Reading a nanobody interface on thiosulfate sulfurtransferase

The starting design is a 112-residue nanobody that sits against a helix and neighboring loops of thiosulfate sulfurtransferase from Actinomycetes. All structures and binding outcomes described here are computed, not measured.

Target sequence: MTVTDTPTSRTLEIVHAAQEKLDRLTPQEAAAALDQGVLFIDTRTSEEQAADGVIPGAISVPRNAVEAFLDPTHRPLFTPEEAADLPPVPEPDQQVIVLCNLGLASSLSAASLQRIGLRGATDVEGGFQAWKAAGLPVVDASSS

Starting nanobody: EVQLVESGGGLVQAGGSLRLSCVASGIDLDRRVMAWYRQPPGNERDWVATIGRHGTFYADSVKGRFTVSRDNAKNTLYLQMNSLEPEDTATYYCWDRRSDIWGQGTLVTVSS

Computed backbone of the complex, before any changes:
Amino acid sequence: MTVTDTPTSRTLEIVHAAQEKLDRLTPQEAAAALDQGVLFIDTRTSEEQAADGVIPGAISVPRNAVEAFLDPTHRPLFTPEEAADLPPVPEPDQQVIVLCNLGLASSLSAASLQRIGLRGATDVEGGFQAWKAAGLPVVDASSS
Amino acid sequence: EVQLVESGGGLVQAGGSLRLSCVASGIDLDRRVMAWYRQPPGNERDWVATIGRHGTFYADSVKGRFTVSRDNAKNTLYLQMNSLEPEDTATYYCWDRRSDIWGQGTLVTVSS
């Protein structure tokens, strides 16, 4: 805990504020949720996925697109071609898991999804790196 | 002061059922993330189940057999354990994520 004389990161303040609004999941809880069919969004870049692998069953959605892709009121603005690759639209209270590499940016994304009306949106503590460290399933991005 | 008190453990034959209770005081269980863990004899504590505001989650070893629930009026967390196996023998603990407080545990012994 830094006391008064040390500058703090405004970015982390925003992240921590977002995290207070979330029922964040441990990697083990997130894995159980994924096995139960919970919508699981991996926002890591294609480069990160190529380097570190992917979580089987997760859907890749770029961080900058995740709100629009999961917002049912935005869906009519996509062309039919664009809409063909969108993830399923969750119900308002349905659990939705957002993943990033370290579990910081995904907290902001999950909080944004809640503001859109997805009350069950959350993220994974420690992100992909914690998932991998816990020994949970990872496969090569080039395999299936 | 936050306190969690588990009860309902005992001896049961394989295939049997038990319901564990965790009575909370000093916190309101409504909308709280709570979990059950178990510690088999001579082993580490293992995650069993979590109940949050928007979902419940189960370890693979108990999925389909155990159900976590809560009764907010009684401020009590439950673990319904069905189709018990000898591998389920453990001391079971409830845990409140926010306060990081554990109960004292209740022993479940499953005989073959």

Numbering runs sequentially along each chain, without an antibody scheme. The nanobody's CDR2 supplies much of the contact, from Arg53 and His54 on the target's loops to Thr50 and Phe57 at its helix. From CDR1, Val33 meets the target's Asp23, and from CDR3, Arg97 pairs with its Glu29. In the framework, Trp47 rests on the target's Gln28, Glu29 and Ala32, while Asp60 lies near the like charge of its Asp35.

Each candidate makes substitutions in the running best, initially the starting design, and is compared with it.

Thr50 in CDR2 touches the target's Glu29 and hydrogen-bonds to it. What does Thr50Val do?

Prediction: Binding is greatly reduced, and the model cannot place the nanobody reliably. Valine has a similar shape but no hydroxyl, so the hydrogen bond probably matters.

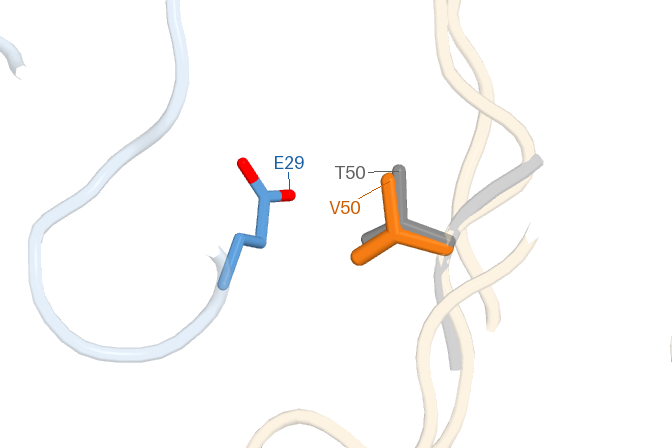
Thr50Val is overlaid on the earlier pose beside target Glu29, with the old side chain gray, the new one orange and the target blue. The close-ups each come from a single predicted structure, whose polar contacts are dashed; the description keeps to bonds found in a majority of the models.

His54 lies against the target's Arg119 and Gly120, hydrogen-bonding to the Arg119 backbone, while Phe57 covers its Leu25 and Ala33. How does His54Tyr with Phe57Arg fare?

Prediction: The modelled interaction gets much weaker, with no dependable pose. Arginine may suit that nonpolar patch poorly, though either substitution could be responsible.

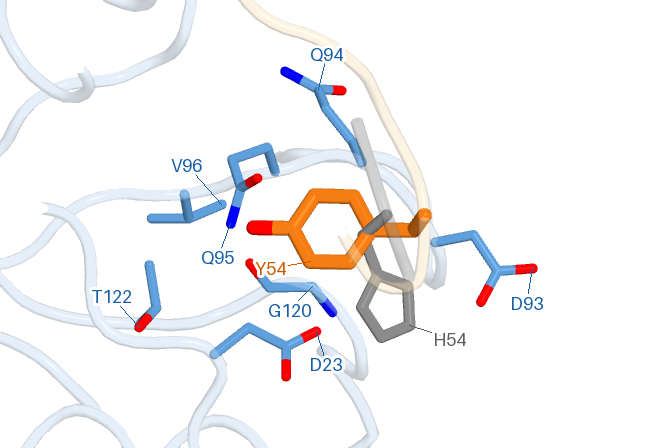
His54Tyr is overlaid on the earlier pose near target Asp93, Gln95 and Gly120.

Arg53 forms a salt bridge with the target's Asp23. Arg97 forms one with its Glu29 and hydrogen-bonds to its Arg24 backbone. What follows from Arg53Lys with Arg97Lys?

Prediction: The pair is computed to be highly unfavorable, leaving the placement uncertain. Both charges remain, so arginine's reach or hydrogen-bonding geometry may matter at one or both sites.

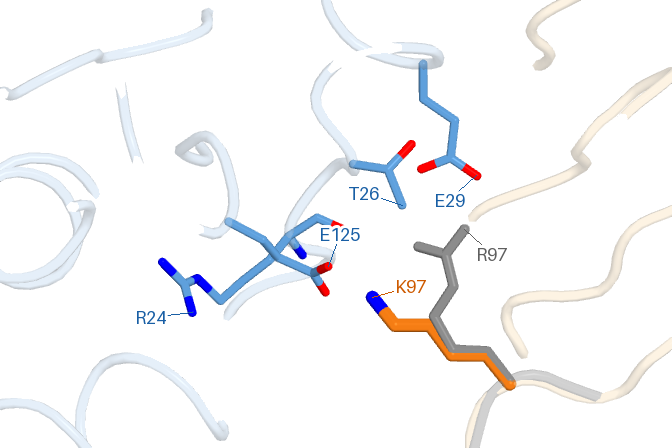
Arg97Lys is overlaid on the earlier pose near target Arg24, Glu29 and Glu125.

Tyr58 in CDR2 only grazes the target's Ala32 and Gln36. What is the effect of Tyr58Arg?

Prediction: It is predicted to impair binding severely, and no trustworthy pose emerges. Such light contacts do not explain the loss.

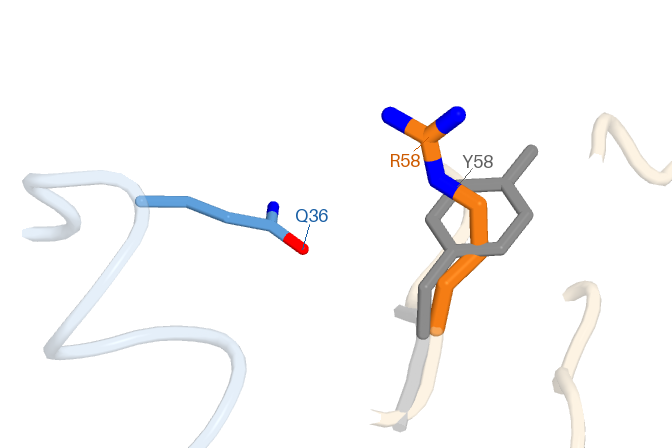
Tyr58Arg is overlaid on the earlier pose beside target Gln36.

Thr56 hydrogen-bonds through its backbone to the target's Gln36, and Phe57 rests on the target's Leu25 and Ala33. How does Thr56Leu with Phe57Gln compare?

Prediction: Predicted binding is sharply reduced, with no settled arrangement. Glutamine may cover the nonpolar patch poorly, but the leucine could also contribute.

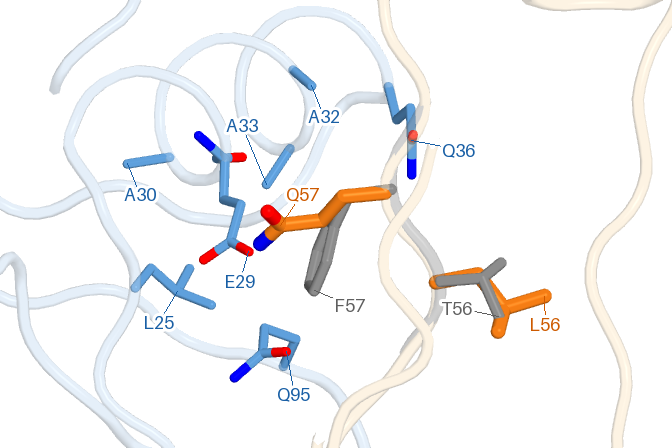
Thr56Leu and Phe57Gln are overlaid on the earlier pose near target Leu25, Ala33 and Gln36.

Arg53 and Arg97 pair with the target's Asp23 and Glu29, respectively. What happens with Arg53Met and Arg97Tyr?

Prediction: Together they are predicted to diminish binding greatly, and the pose becomes unreliable. Neither new residue can form a salt bridge, a plausible cost that cannot be assigned to one site.

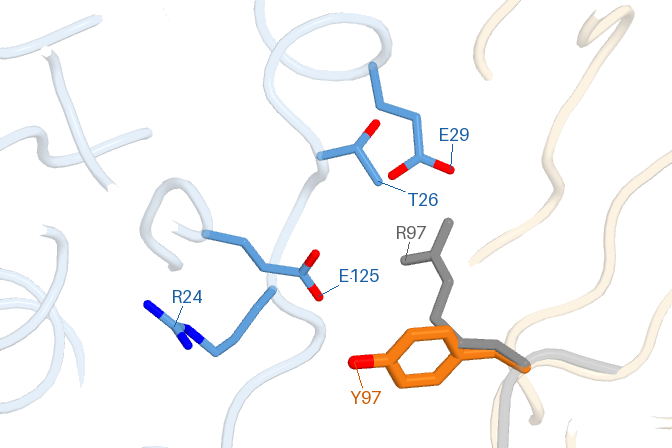
Arg97Tyr is overlaid on the earlier pose near target Arg24, Glu29 and Glu125.

His54 touches the target's Arg119 and Gly120 and hydrogen-bonds to the Arg119 backbone. What does His54Phe do?

Prediction: It is predicted to improve binding, and this candidate becomes the running best. Phe54 gives up the hydrogen bond but lies against the target's Asp93 as well as Arg119 and Gly120, while Trp47 loses touch with the target's Ala32. Broader coverage by a nonpolar ring seems to outweigh the lost bond.

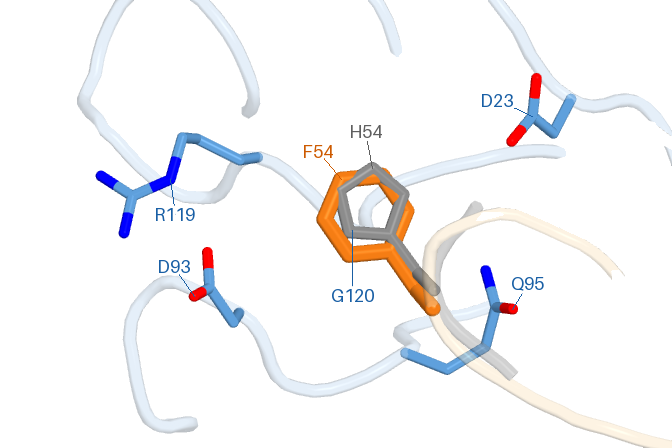
His54Phe is shown among target Asp93, Arg119 and Gly120.

Arg53 still pairs with the target's Asp23, and Phe54 spans its Asp93, Arg119 and Gly120. How does Arg53Gln with Phe54Gly fare?

Prediction: The modelled interaction gets far weaker, without a credible pose. A charge and a ring disappear together, and either loss may contribute.

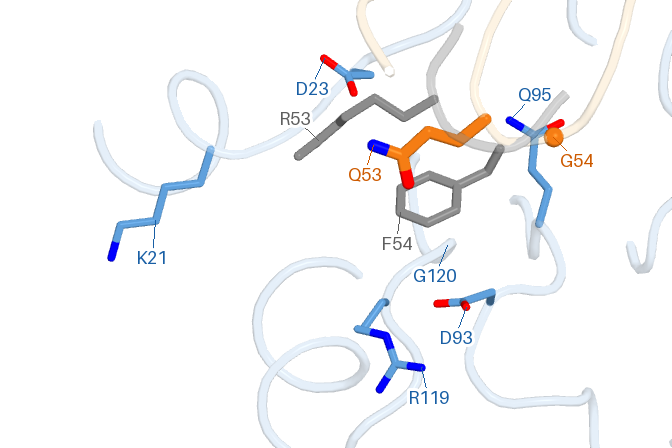
Arg53Gln and Phe54Gly are shown near target Asp23, Asp93 and Arg119.

Gly55 in CDR2 just brushes the target's Gln95. What comes of Gly55Glu?

Prediction: This substitution is computed to be strongly unfavorable, and the nanobody's position is unclear. The loop may need glycine's flexibility or lack room for a charged side chain.

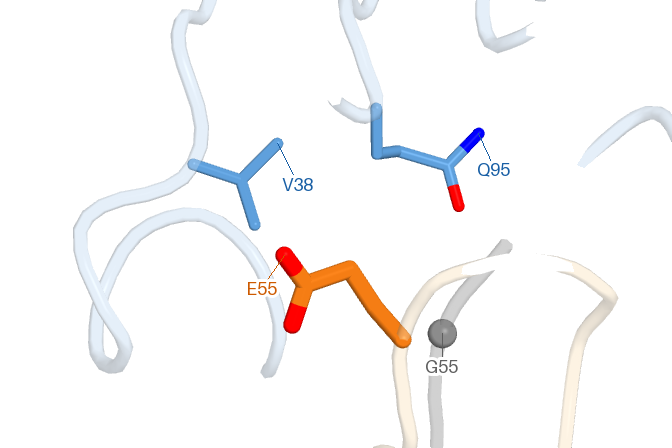
Gly55Glu is shown near target Val38 and Gln95.

Phe54 contacts the target's Asp93, Arg119 and Gly120, and Phe57 its Leu25 and Ala33. What is the result of Phe54Tyr with Phe57Ser?

Prediction: Binding is heavily reduced, with no reliable placement. Serine probably leaves the nonpolar patch uncovered, although the added hydroxyl at position 54 could also be costly.

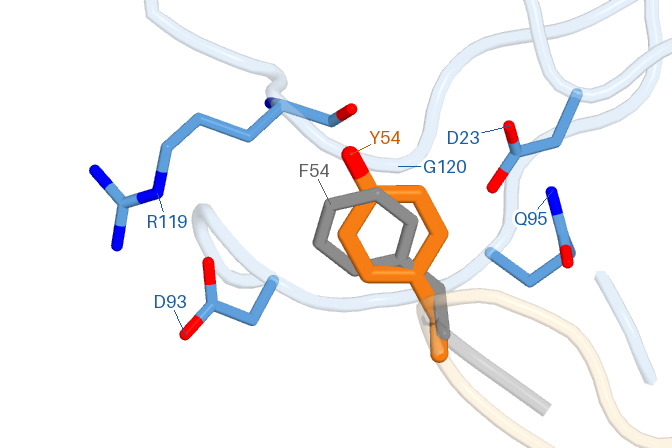
Phe54Tyr is overlaid on the earlier pose near target Asp93, Arg119 and Gly120.

Phe57 sits on the target's Leu25 and Ala33. How does Phe57Tyr compare?

Prediction: It is predicted to boost binding greatly, giving a new running best. Tyr57 keeps those contacts, adds the target's Glu29 and Gln95, and hydrogen-bonds to Gln95. The gain may come from a fuller fit between helix and loop, the hydrogen bond, or both.

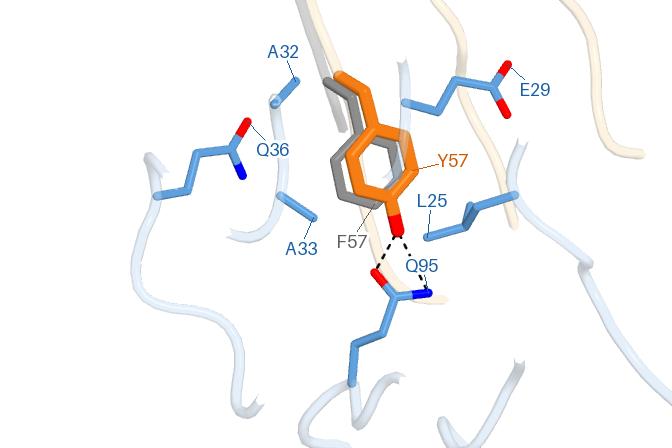
Phe57Tyr is shown with target Leu25, Glu29, Ala33 and Gln95.

With Tyr57 in place, Phe54 still meets the target's Asp93, Arg119 and Gly120. What does Phe54His do here?

Prediction: The modelled interaction gets much weaker. Histidine regains its hydrogen bond to the Arg119 backbone but loses Asp93, again suggesting that coverage counts for more than this bond.

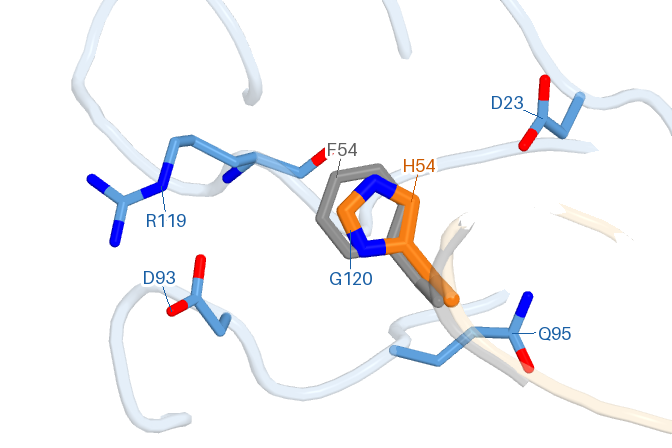
Phe54His is shown among target Asp93, Arg119 and Gly120.

Val33 touches the target's Asp23. Arg53 makes a salt bridge and a backbone hydrogen bond with Asp23, and also bonds to the target's Lys21 backbone. What follows from Val33Gln with Arg53Glu?

Prediction: Binding is improved, and both substitutions join the running best. Gln33 keeps the Asp23 contact and hydrogen-bonds to the target's Arg24 backbone, while Glu53 forms a salt bridge with its Arg119. Elsewhere, Phe54 gains the target's Gln95, Trp47 and Tyr57 gain its Ala32, and Tyr57 leaves its Leu25 and Glu29. The new polar contacts may help, but neither substitution can be credited alone.

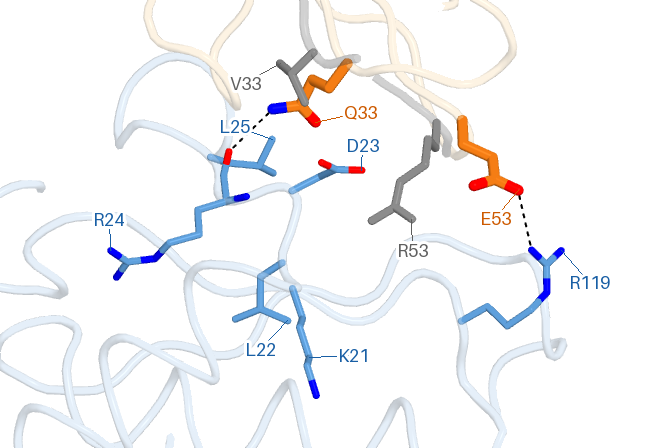
Val33Gln and Arg53Glu are shown near target Asp23, Arg24 and Arg119.

Phe54 now lies across the target's Asp93, Gln95, Arg119 and Gly120. What is the effect of Phe54Gly alone?

Prediction: It is predicted to impair binding. Glycine only skims Gln95, and the salt bridge from Glu53 to the target's Arg119 disappears too. The ring probably fills space here and may help position its neighbor.

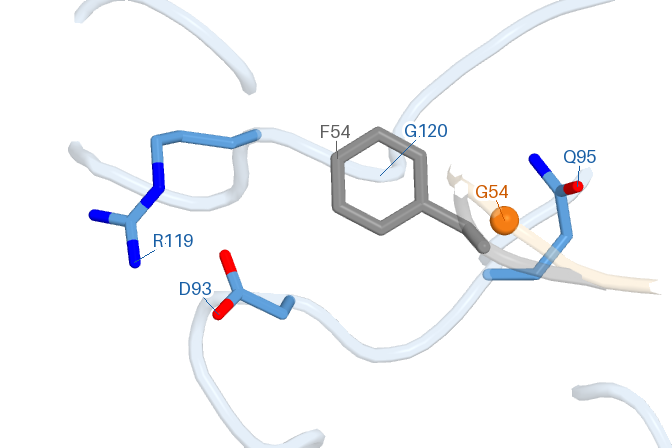
Phe54Gly is shown near target Asp93, Gln95, Arg119 and Gly120.

Tyr58 makes only glancing contact with the target's Ala32. How does Tyr58Phe fare?

Prediction: Binding is essentially unchanged, so Tyr58 stays. Phenylalanine touches Ala32 just as lightly. The hydroxyl seems dispensable, while the earlier arginine result suggests that the ring or the absence of charge matters.

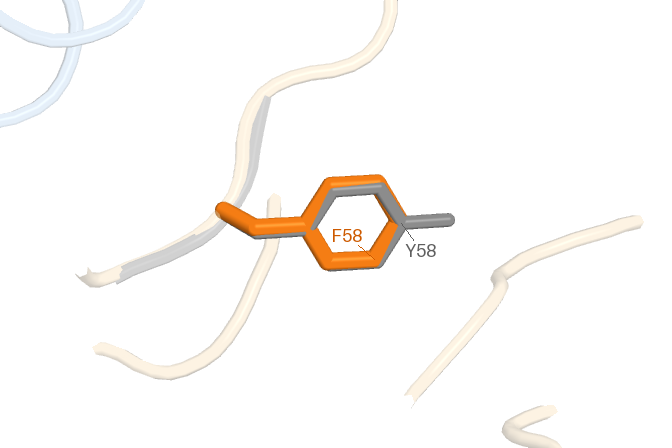
Tyr58Phe is shown with no target residue close enough to draw.

Tyr57 now rests on the target's Ala32, Ala33 and Gln36 and hydrogen-bonds to its Gln95. What happens with Tyr57Met?

Prediction: The modelled interaction stays about as strong, and Tyr57 is retained. Methionine makes no such hydrogen bond but lies along the target's Leu25, Glu29, Ala32 and Ala33. Good nonpolar contact can apparently stand in for the ring and its bond.

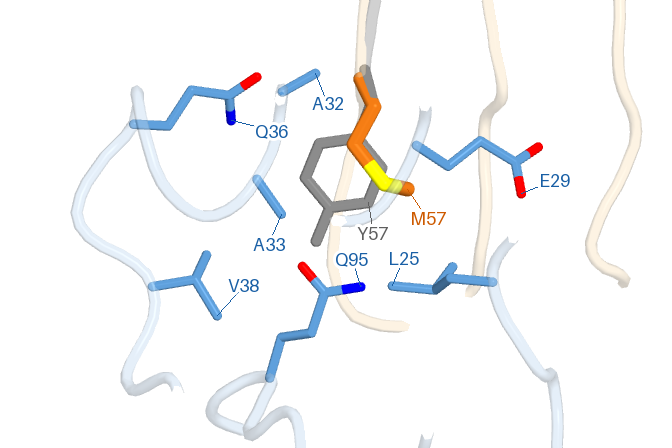
Tyr57Met is shown with target Leu25, Ala32, Ala33 and Gln95.

Glu53 forms a salt bridge with the target's Arg119. What does Glu53Asp do?

Prediction: Binding is about the same, and Glu53 stays. The shorter aspartate hardly reaches Arg119, so the direct salt bridge appears unnecessary, though a nearby negative charge may still help.

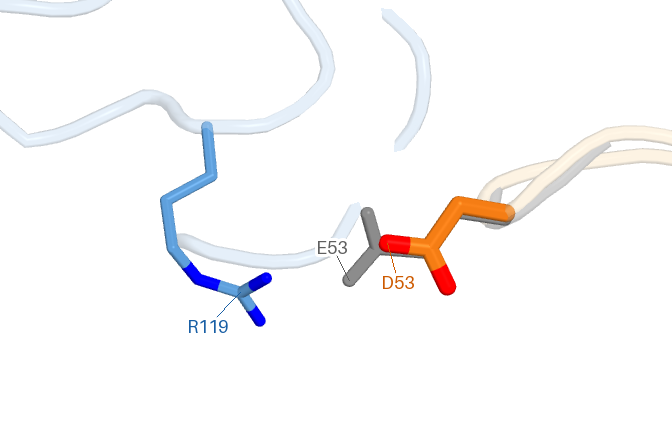
Glu53Asp is shown beside target Arg119.

The overall best carries Val33Gln, Arg53Glu, His54Phe and Phe57Tyr. Its predicted binding is far better than that of the starting design, and its interface is modelled with confidence.

Final nanobody: EVQLVESGGGLVQAGGSLRLSCVASGIDLDRRQMAWYRQPPGNERDWVATIGEFGTYYADSVKGRFTVSRDNAKNTLYLQMNSLEPEDTATYYCWDRRSDIWGQGTLVTVSS

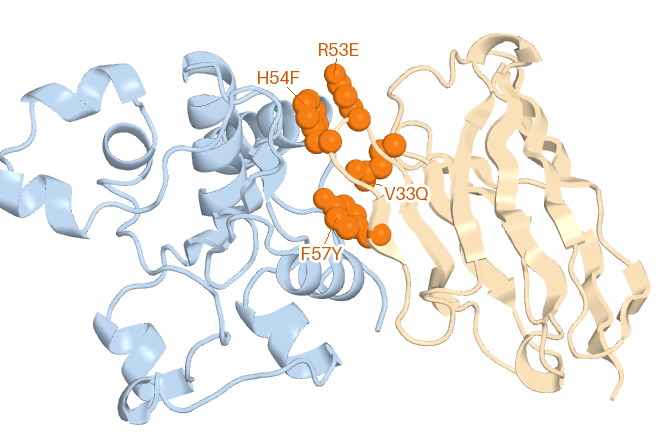
The whole final complex shows the target in pale blue and the nanobody in pale orange, with side chains that differ from the start as orange spheres.

For this target, the predictions favor a nanobody with a nonpolar ring at position 54, against the target's loop residues Asp93, Gln95, Arg119 and Gly120. At position 57 they favor tyrosine or methionine, lying over the target's helix at Ala32 and Ala33. Trp47 covers the same helix, though it is never varied.

Polar contacts surround this core. The nanobody's Thr50 appears to need its hydroxyl for the target's Glu29. In the final model, Arg97 pairs with the target's Glu29 and Glu125, and Arg98 with its Asp23, although neither arginine is tested alone. Gln33, bonded to the target's Arg24 backbone, is favored together with an acidic residue at position 53 near the target's Arg119.

The predictions argue against valine at binder position 50, histidine or glycine at 54, glutamate at 55 and arginine at 58, where either tyrosine or phenylalanine serves. Arginine, glutamine or serine at 57, tyrosine at 54 and replacements of Arg97 also warrant caution, though they fare poorly only as parts of paired substitutions.